# Tuning an Antibody Fv Against an MBL Fold Metallo-hydrolase from Streptomyces

Target sequence, MBL fold metallo-hydrolase: REVEDGDILDFGGGAVVIAVPGHTEGSIALHLPEPAVLFTGDAVANVGRTMLGVFNTDRARAIESLHRLAKLEVETAVFGHGDPIGRGATAALQAAAAATM

Starting design, heavy chain then light chain, each numbered sequentially from its first residue: VH: QVQLVQSGAEVKKPGASVKVSCRASGYDFIRSTISWVRQAPGQGLEWMGWIFPLIGMTDYSQKLQGRVTMTTDTSTNTVYMELRTLQSDDTAVYYCARGAQLSRRPGDGGILPVWGQGTTVTVSS VL: DVVMTQSPLSLPVTLGQPASISCRSSQSLLHKKGNNYLNWFQQGPGQSPRRLIYKASNRDSGVPDRFSGSGSGTDFTLKISRVEAEDVGVYYCMQSFHSRLTFGGGTKVEIK

Predicted starting complex, target first:
Amino acid sequence: REVEDGDILDFGGGAVVIAVPGHTEGSIALHLPEPAVLFTGDAVANVGRTMLGVFNTDRARAIESLHRLAKLEVETAVFGHGDPIGRGATAALQAAAAATM
Amino acid sequence: QVQLVQSGAEVKKPGASVKVSCRASGYDFIRSTISWVRQAPGQGLEWMGWIFPLIGMTDYSQKLQGRVTMTTDTSTNTVYMELRTLQSDDTAVYYCARGAQLSRRPGDGGILPVWGQGTTVTVSS
Amino acid sequence: DVVMTQSPLSLPVTLGQPASISCRSSQSLLHKKGNNYLNWFQQGPGQSPRRLIYKASNRDSGVPDRFSGSGSGTDFTLKISRVEAEDVGVYYCMQSFHSRLTFGGGTKVEIK
Repeated sequence: REVEDGDILDFGGGAVVIAVPGHTEGSIALHLPEPAVLFTGDAVANVGRTMLGVFNTDRARAIESLHRLAKLEVETAVFGHGDPIGRGATAALQAAAAATM
Repeated sequence: QVQLVQSGAEVKKPGASVKVSCRASGYDFIRSTISWVRQAPGQGLEWMGWIFPLIGMTDYSQKLQGRVTMTTDTSTNTVYMELRTLQSDDTAVYYCARGAQLSRRPGDGGILPVWGQGTTVTVSS
Repeated sequence: DVVMTQSPLSLPVTLGQPASISCRSSQSLLHKKGNNYLNWFQQGPGQSPRRLIYKASNRDSGVPDRFSGSGSGTDFTLKISRVEAEDVGVYYCMQSFHSRLTFGGGTKVEIK
């Protein structure tokens, strides 16, 4: 069964599924708006610095997905690769998005 | 009926690793997270982390970050929890429990309504 | 991480009498939509934990109505209106507001 943008993973505050195609066509992130937590999967990596994920099947779509994530309110980010960011993650995501321009 | 069936008891030496399995049935395996919770003898419950099988996404407790890895085998509806660099204070009963469920609209249930039977891991020299 | 503090640690009770267990959270568990993401579990001797209460006050299926949960924000209570012999065990609160779940230290209920 497919997962769609806007589906909810039922943690207490609700984790919103965000489609983030580019790494794969079906890539997703999870956003918990109240605690401002984002699970990026492989759309974004944090190895040394926050950056566009690698091994994308469609780089242009991956960049679009990163830019959408950079608009979210995020304190804590957890990545498929690399160390989590405990606070202030929005700034790191915005820097990563800016670097793709 | 929802069931979580765990692998059998393990005895390990300090410094080794353990990998505990949890086989799920009776629900849509990939659309719910599974959490692992452990309980040292005479102690309380300690959450270790969860995995979302659909995409292999995980989050781990701060205390165990770097020592624990959770994986899935979707062909057998099984979650694995591996804890590395074991010490005597890792002796515990390890439980898997069904967690958050994916849906098209906000859910109204709590989490961890169904638990496995537990797996005793003993770490001794 | 959210710290959950239970009191008392040990609660000897007389059969047929009420019992009350307190749980305090280091952060509010109250969602903007009014739900409190606080759960209560019961663990009998040698058994896996069993969920009793979710969203602070909702009894899980099959849980007797002598169990009730209340509270909001940071302060929560589990009450047993008339303690029965099968209620012996350890009770845990757990927050599920955040994706990183945390349990209270437990309250051991035993019959006097």

Every structure and every binding outcome below is computed; none has been measured in a laboratory.

## Heavy-chain W50L / light-chain S96L

As long as heavy-chain W50L/light-chain S96L is included, the binder is predicted to fall far short of the current lead, which here is the starting design and stays in place. In the lead, heavy-chain Trp50 in CDR-H2 lies against target Phe11 and Phe39, while light-chain Ser96 in CDR-L3 pairs backbone to backbone with target Gly12. The changed design has no reliably modelled placement, so its new contacts cannot be read. One plausible factor is that leucine offers less surface than tryptophan, and no aromatic ring, to the two phenylalanines.

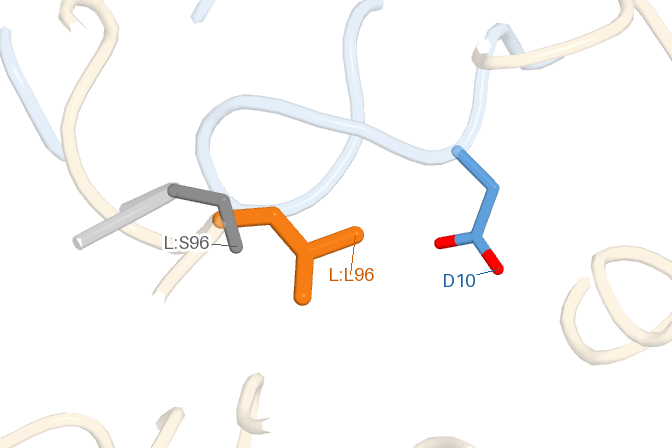
Light-chain S96L near target Asp10, with the old side chain in gray, the new one in orange and the target in blue. The close-ups each come from a single predicted structure, whose polar contacts are dashed; the discussion ignores those that don't recur across predictions.

## Heavy-chain D59T

The heavy-chain D59T variant is predicted to bind far more weakly than the current lead, which is kept. Heavy-chain Asp59, in CDR-H2, sits against target Phe39 in the lead. With threonine there, the model finds no dependable arrangement. The change removes a negative charge, but the lead shows no polar partner for Asp59 on the target, so the contacts do not explain the size of the drop.

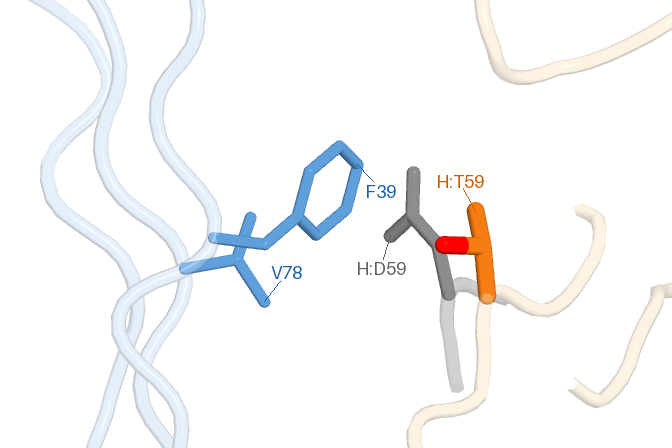
Heavy-chain D59T beside target Phe39 and Val78.

## Heavy-chain L102N/I111V

Heavy-chain L102N/I111V vs. the current lead: far weaker, by prediction, so the lead is unchanged. Both residues are in CDR-H3. Leu102 nestles against target Val3, Asp7 and Leu9, whereas Ile111 only grazes Asp10. No trustworthy pose emerges for the pair. Placing polar asparagine beside Val3 and Leu9 may be part of the problem, although this design alone cannot separate the two changes.

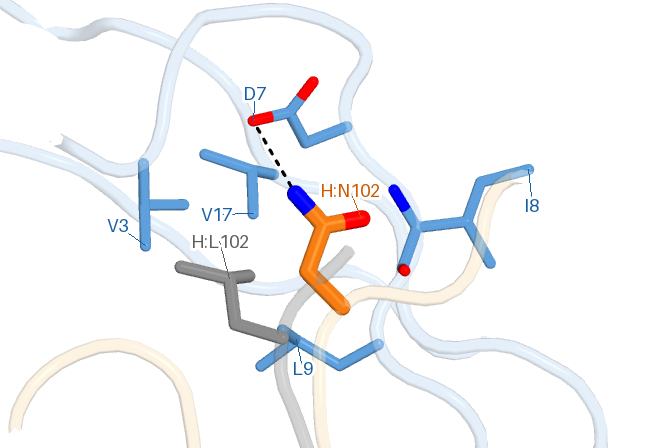
Heavy-chain L102N among target Val3, Asp7, Ile8, Leu9 and Val17.

## Heavy-chain I30T / light-chain S99P

As a variant of the current lead, heavy-chain I30T/light-chain S99P is, by computation, a stronger binder of the target, and it becomes the new lead. Heavy-chain residue 30, in CDR-H1, has no steady target contact before or after. Light-chain residue 99, in CDR-L3, changes more: Ser99 touches target Phe11 and Phe39, while Pro99 also reaches Leu32 and Val37. Light-chain Phe97 gains contact with Pro35, though light-chain Tyr37 loses its hydrogen bond to the backbone of Gly12. Nonpolar proline probably suits this greasy patch better than serine does, but the two changes are not tested apart.

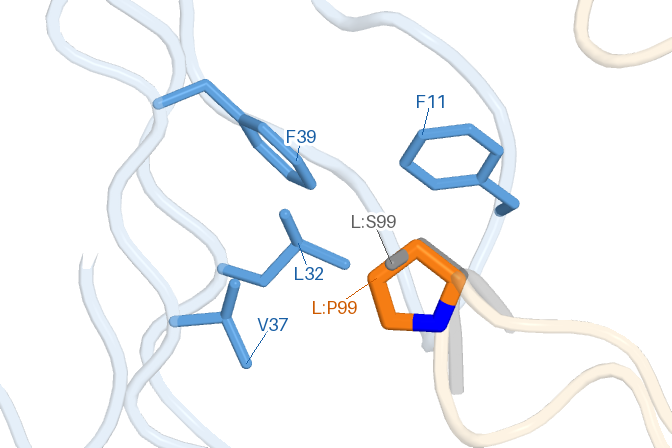
Light-chain S99P facing target Phe11, Leu32, Val37 and Phe39.

## Heavy-chain I111E

Carrying heavy-chain I111E, the binder forms a predicted interaction with the target that roughly matches that of the current lead, so the lead is retained. Ile111, in CDR-H3, rests on target Phe11; Glu111 makes only marginal contact with Asp10 and Phe11. Elsewhere, heavy-chain Thr33 now meets Phe11, and the backbone of heavy-chain Gly109 hydrogen-bonds to Asp10. These gains may offset the weakened contact at 111.

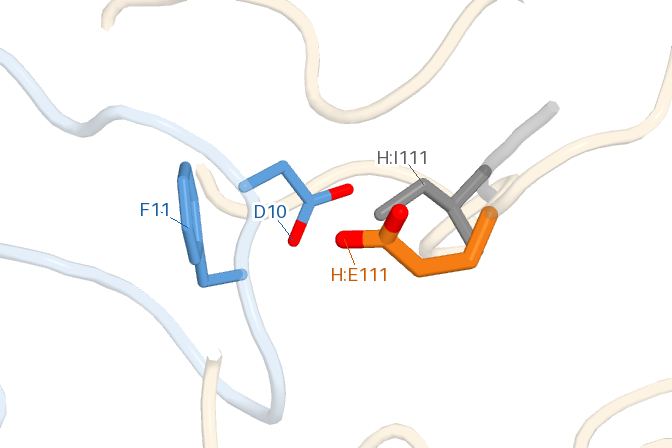
Heavy-chain I111E near target Asp10 and Phe11.

## Heavy-chain L102I/P106R

For this binder, heavy-chain L102I/P106R is predicted to be close to binding-neutral, and the current lead remains. Both positions are in CDR-H3. Ile102 keeps all of Leu102's neighbors on the target: Val3, Asp7 and Leu9. Pro106 only brushes Ile8 and Asp10, and Arg106 has no steady contact. Isoleucine and leucine are similar in size and both nonpolar, which likely explains why the swap at 102 is tolerated.

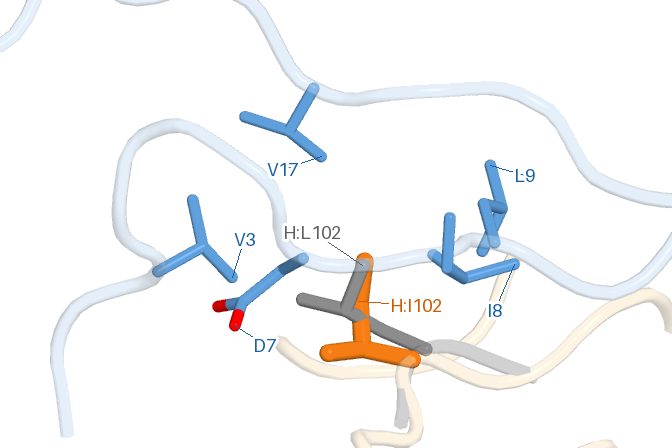
Heavy-chain L102I with target Val3, Asp7, Ile8, Leu9 and Val17.

## Heavy-chain D59E / light-chain Y37Q

As long as heavy-chain D59E/light-chain Y37Q is included, the binder is predicted to underperform the current lead, which carries on. In the lead, heavy-chain Asp59 touches target Phe39 and Val78; Glu59 keeps only Phe39. Light-chain Tyr37, in CDR-L1, lies on Gly12 and Gly13 and its side chain hydrogen-bonds to the backbone of Gly13. Gln37 retains only the Gly12 contact, although light-chain His31 picks up a hydrogen bond to Gly13's backbone. Losing tyrosine's aromatic ring may cost contact, but the share due to each change is unknown.

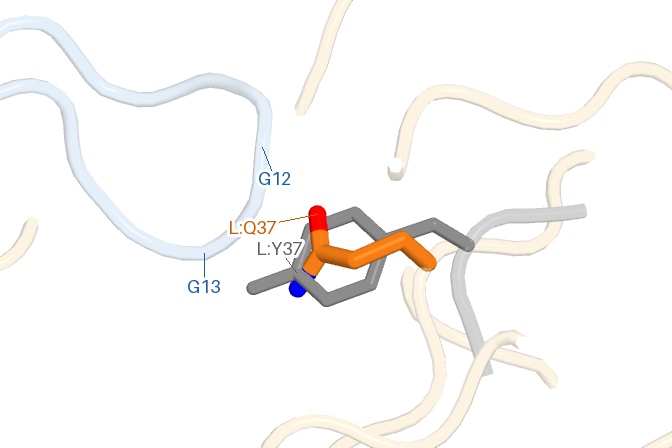
Light-chain Y37Q over target Gly12 and Gly13.

## Heavy-chain F52W

The heavy-chain F52W variant is predicted to bind more strongly than the current lead, and it takes over as the lead. Phe52, in CDR-H2, contacts target Leu9. Trp52 keeps that contact and extends to Ile28 and Leu30, while neighboring heavy-chain Leu54 gains contact with Glu2. Because this is a single change, the predicted gain belongs to it. The likely reason is tryptophan's larger aromatic surface, which covers more of a nonpolar area.

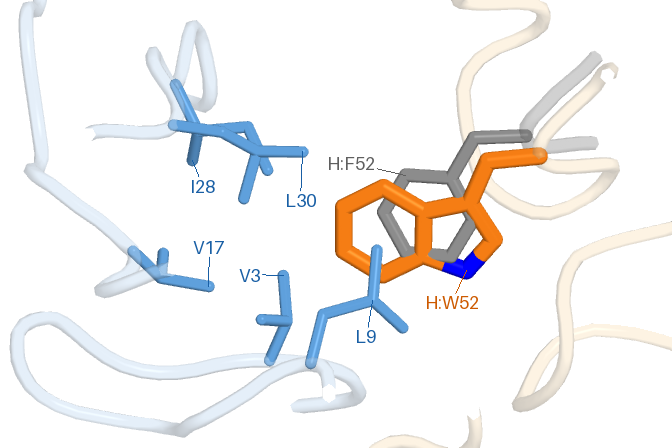
Heavy-chain F52W against target Val3, Leu9, Val17, Ile28 and Leu30.

## Heavy-chain A100L/D108E

Heavy-chain A100L/D108E vs. the current lead: far weaker, as modelled, and the lead holds. In CDR-H3, Leu100 meets the same target residues as Ala100: Leu9, Asp10 and Phe11. Residue 108 merely skims Asp10 in both versions. The losses lie nearby: heavy-chain Thr33 leaves Leu9, Leu54 leaves Glu2, and heavy-chain Gln101 gives up its backbone pairing with Asp10. New contacts appear too, including a salt bridge from light-chain Lys55 to Asp10. Leucine's extra bulk may disturb its neighbors.

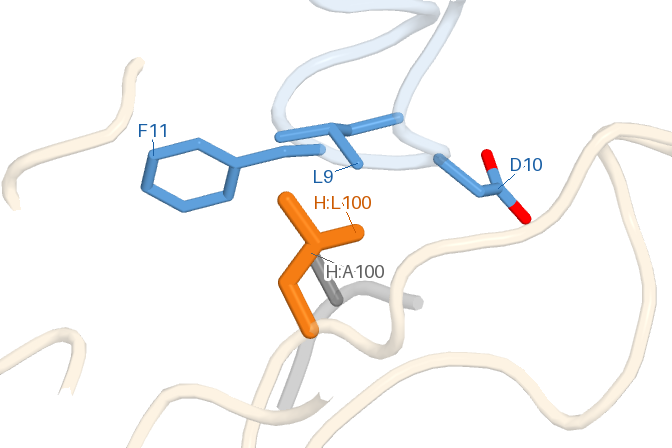
Heavy-chain A100L beside target Leu9, Asp10 and Phe11.

## Heavy-chain P113D / light-chain H31Y

As a variant of the current lead, heavy-chain P113D/light-chain H31Y is predicted to be an about equally effective binder of the target, and the lead does not change. Heavy-chain residue 113, in CDR-H3, has no steady target contact in either form. In CDR-L1, Tyr31 covers target Gly13 and Glu34 just as His31 does, and both side chains are aromatic. The model does lose the contact between heavy-chain Leu54 and Glu2 and the backbone pairing of light-chain Ser96 with Gly12, apparently without a clear penalty.

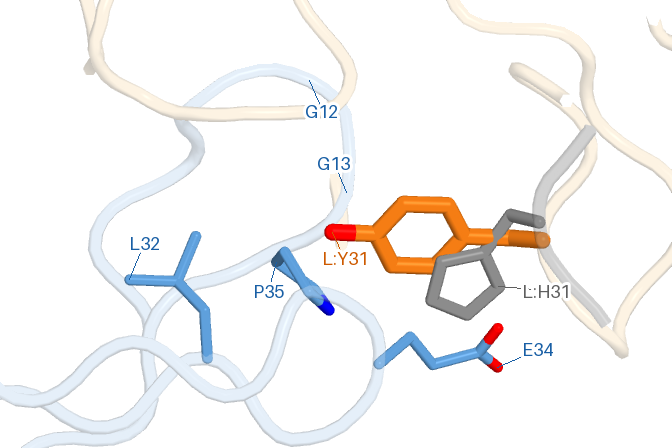
Light-chain H31Y near target Gly12, Gly13, Leu32, Glu34 and Pro35.

## Heavy-chain D108N / light-chain R100Y

Carrying heavy-chain D108N/light-chain R100Y, the binder forms an interaction with the target that is predicted to be weaker than that of the current lead, which stays. Asn108, in CDR-H3, gains a hydrogen bond from its backbone to target Asp10. In CDR-L3, Arg100 and Tyr100 alike just touch Val78 and Pro84. However, light-chain Pro99 loses Phe11 and Leu32, and light-chain His98 loses Val37. That shrinking nonpolar contact may outweigh the gains, which include a salt bridge from light-chain Lys55 to Asp10.

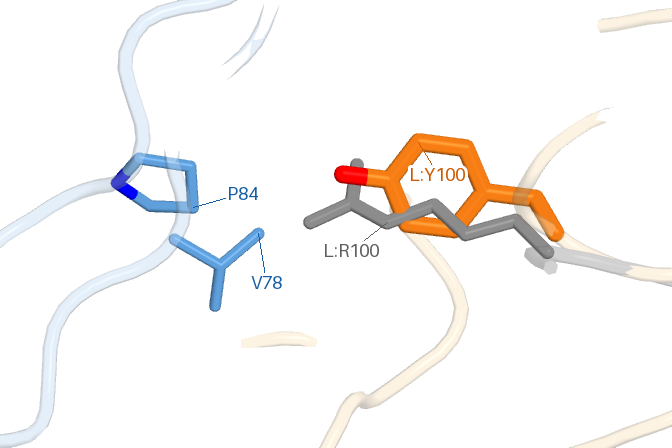
Light-chain R100Y at target Val78 and Pro84.

## Heavy-chain I111V / light-chain H31L

For this binder, heavy-chain I111V/light-chain H31L is predicted to be roughly binding-neutral, so the current lead is kept. Val111 remains a light contact, touching target Asp10 and Phe11 where Ile111 touches Phe11. Leu31 holds the same neighbors as His31, Gly13 and Glu34. Heavy-chain Leu54 loses Glu2. Valine is a modest trim of isoleucine, which probably makes that change mild.

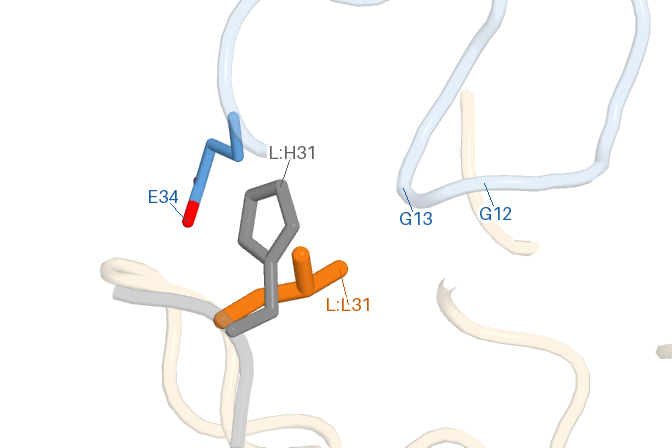
Light-chain H31L by target Gly12, Gly13 and Glu34.

## Light-chain H31Y/P99W

As long as light-chain H31Y/P99W is included, the binder is predicted to trail the current lead by a large margin, and the lead stands. Tyr31 keeps target Gly13 and Glu34 and adds a side-chain hydrogen bond to Gly13's backbone. Trp99 keeps all four of Pro99's contacts and adds Pro35. Yet light-chain Phe97 loses Pro35, light-chain His98 loses Val37, and heavy-chain Leu54 loses Glu2. Tryptophan's bulk may push neighbors aside; more contact at one position does not guarantee a better interface.

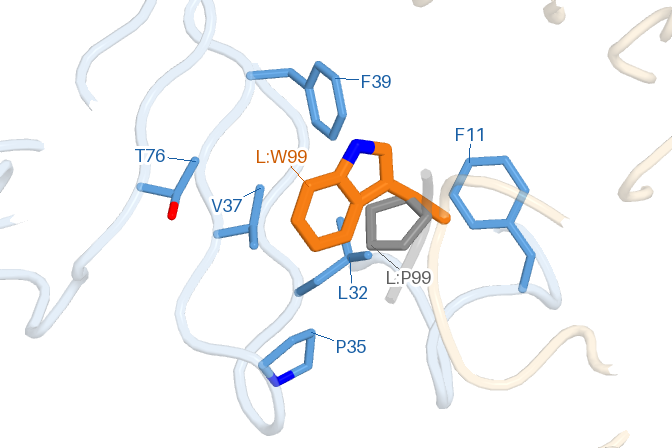
Light-chain P99W among target Phe11, Leu32, Pro35, Val37, Phe39 and Thr76.

## Heavy-chain I111G / light-chain P99S

The heavy-chain I111G/light-chain P99S variant is predicted to bind more weakly than the current lead, which is retained. Gly111 has no steady target contact. Ser99 keeps only faint touches on Val37 and Phe39, losing Phe11 and Leu32, and light-chain His98 also leaves Val37. New hydrogen bonds to Asp10 from the backbones of heavy-chain Asp108 and Gly110 do not appear to compensate. Small, polar serine probably serves the nonpolar patch less well than proline, though glycine at 111 may contribute.

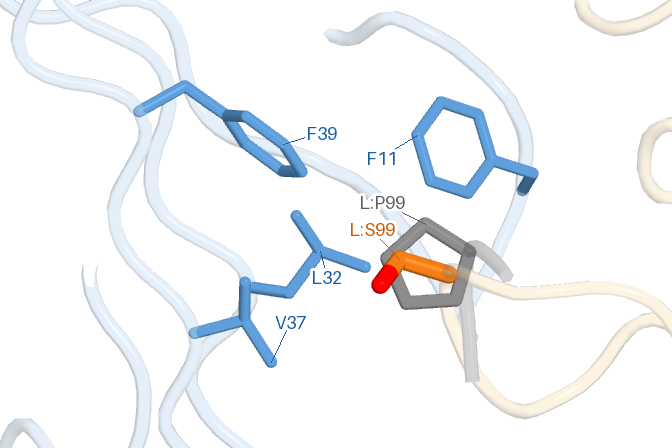
Light-chain P99S facing target Phe11, Leu32, Val37 and Phe39.

## Heavy-chain D59T / light-chain F97L

Heavy-chain D59T/light-chain F97L vs. the current lead: far weaker, by prediction, and the lead is unchanged. Thr59 still touches target Phe39 but not Val78. Leu97 keeps Glu34 and gains Gly12 while losing Pro35, and light-chain His98 moves from Val37 to Pro35. D59T alone also brought a large predicted drop in the starting design, so it is a likely contributor here; the role of F97L remains open.

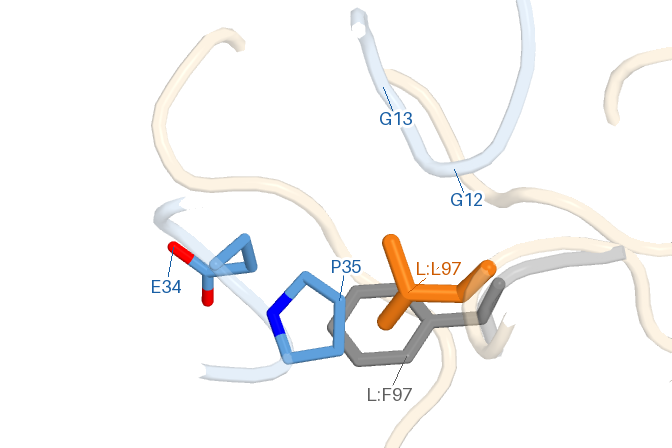
Light-chain F97L near target Gly12, Gly13, Glu34 and Pro35.

## Heavy-chain W50V/A100Y

As a variant of the current lead, heavy-chain W50V/A100Y is, in the model, a far weaker binder of the target, and it is not carried forward. Trp50 normally covers target Phe11 and Phe39, and Ala100 fits against Leu9, Asp10 and Phe11. With both replaced, no placement can be trusted. Too little bulk at 50 and too much at 100 would be consistent with this result, but the design cannot apportion the blame.

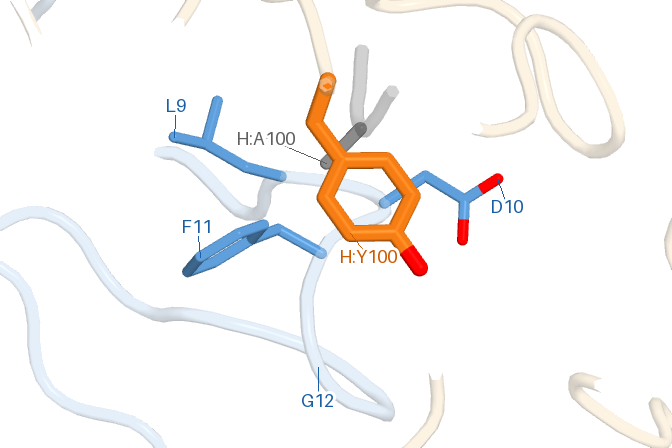
Heavy-chain A100Y by target Leu9, Asp10, Phe11 and Gly12.

## Heavy-chain S103L / light-chain K33N

Carrying heavy-chain S103L/light-chain K33N, the binder forms a predicted interaction with the target that is stronger than that of the current lead, and it becomes the lead. In CDR-H3, Leu103 preserves Ser103's backbone pairing with target Ile8 and adds side-chain contact with Asp10. In CDR-L1, Lys33 has no steady contact, while Asn33 lightly touches Gly13. Leucine's larger side chain may supply useful extra surface, but neither change is tested alone.

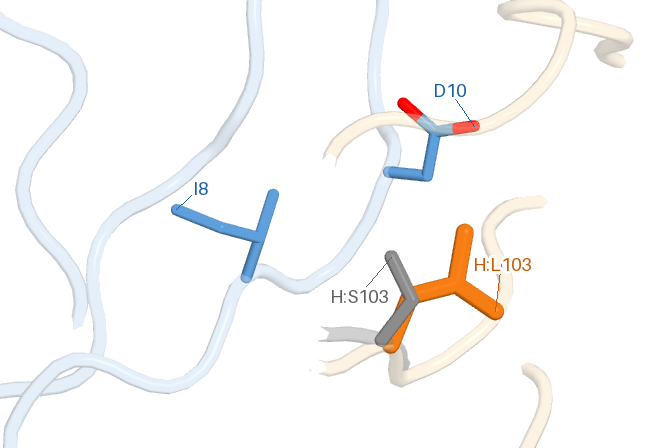
Heavy-chain S103L near target Ile8 and Asp10.

## Heavy-chain R31H/D59I

For this binder, heavy-chain R31H/D59I is predicted to hinder binding severely, so the current lead remains. In CDR-H1, Arg31 barely meets target Glu2; His31 instead sits on Arg1 and hydrogen-bonds to its backbone. Ile59 keeps Phe39 but loses Val78, and light-chain His98 loses Val37. The new contacts at 31 do not rescue the design, and the visible losses seem too small to explain such a large drop.

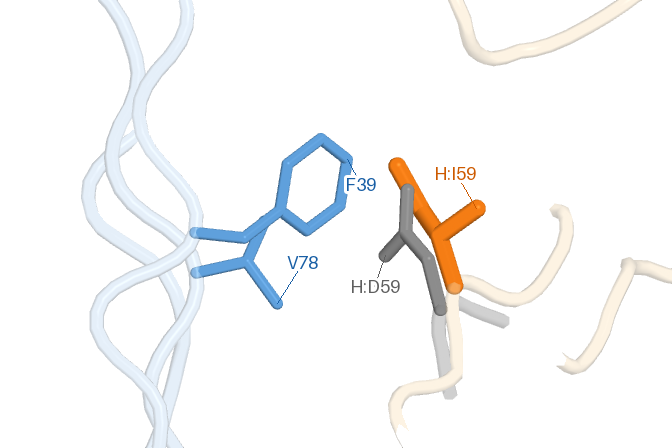
Heavy-chain D59I beside target Phe39 and Val78.

## The overall best design

The best design overall is the one that adds heavy-chain S103L/light-chain K33N to heavy-chain I30T, heavy-chain F52W and light-chain S99P. It is predicted to bind far more strongly than the starting design.

Final design, heavy chain then light chain: VH: QVQLVQSGAEVKKPGASVKVSCRASGYDFTRSTISWVRQAPGQGLEWMGWIWPLIGMTDYSQKLQGRVTMTTDTSTNTVYMELRTLQSDDTAVYYCARGAQLLRRPGDGGILPVWGQGTTVTVSS VL: DVVMTQSPLSLPVTLGQPASISCRSSQSLLHKNGNNYLNWFQQGPGQSPRRLIYKASNRDSGVPDRFSGSGSGTDFTLKISRVEAEDVGVYYCMQSFHPRLTFGGGTKVEIK

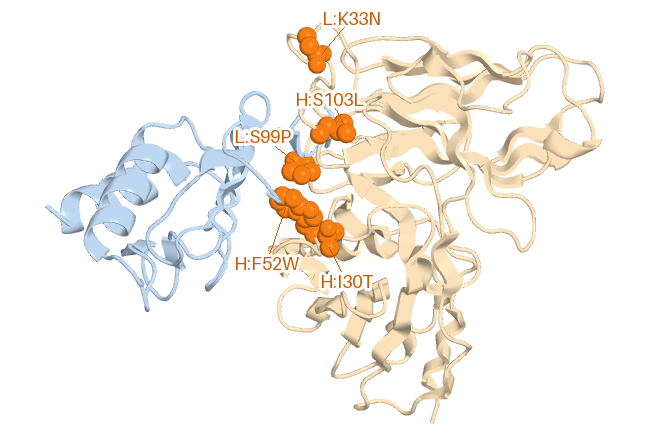
The whole final complex, with the target in pale blue, the binder in pale orange and the side chains that differ from the start as orange spheres.

## What this target wants from a binder

The predictions favor broad nonpolar side chains over the target's nonpolar strands. Heavy-chain position 52 gives the clearest lesson: tryptophan improves on phenylalanine by prediction, and it reaches Ile28 and Leu30 as well as Leu9. Tryptophan also looks valuable at heavy-chain 50, since both designs with smaller replacements fall far behind, though each carries a second change. Heavy-chain 102 appears to accept leucine or isoleucine, while asparagine is probably best avoided, though it too was tried only in a pair.

Fit matters as much as size. Light-chain 99 favors proline over serine or tryptophan, and heavy-chain 100 favors small alanine over leucine or tyrosine, with the caveat that all these tests are paired. Heavy-chain 59 should stay aspartate: threonine alone is heavily penalized, and designs with glutamate or isoleucine also fall behind, for reasons the contacts leave unclear.

Light-chain Tyr37 seems worth keeping for its contacts with Gly12 and Gly13. Heavy-chain 111 and light-chain 31 look more forgiving. Finally, the final model pairs heavy-chain Arg104 with Glu4 and Asp7, and light-chain Lys32 with Glu34. These opposite charges make sense to preserve, as do the backbone pairings with Ile8, Asp10 and Gly12, although no design here changes Arg104 or Lys32.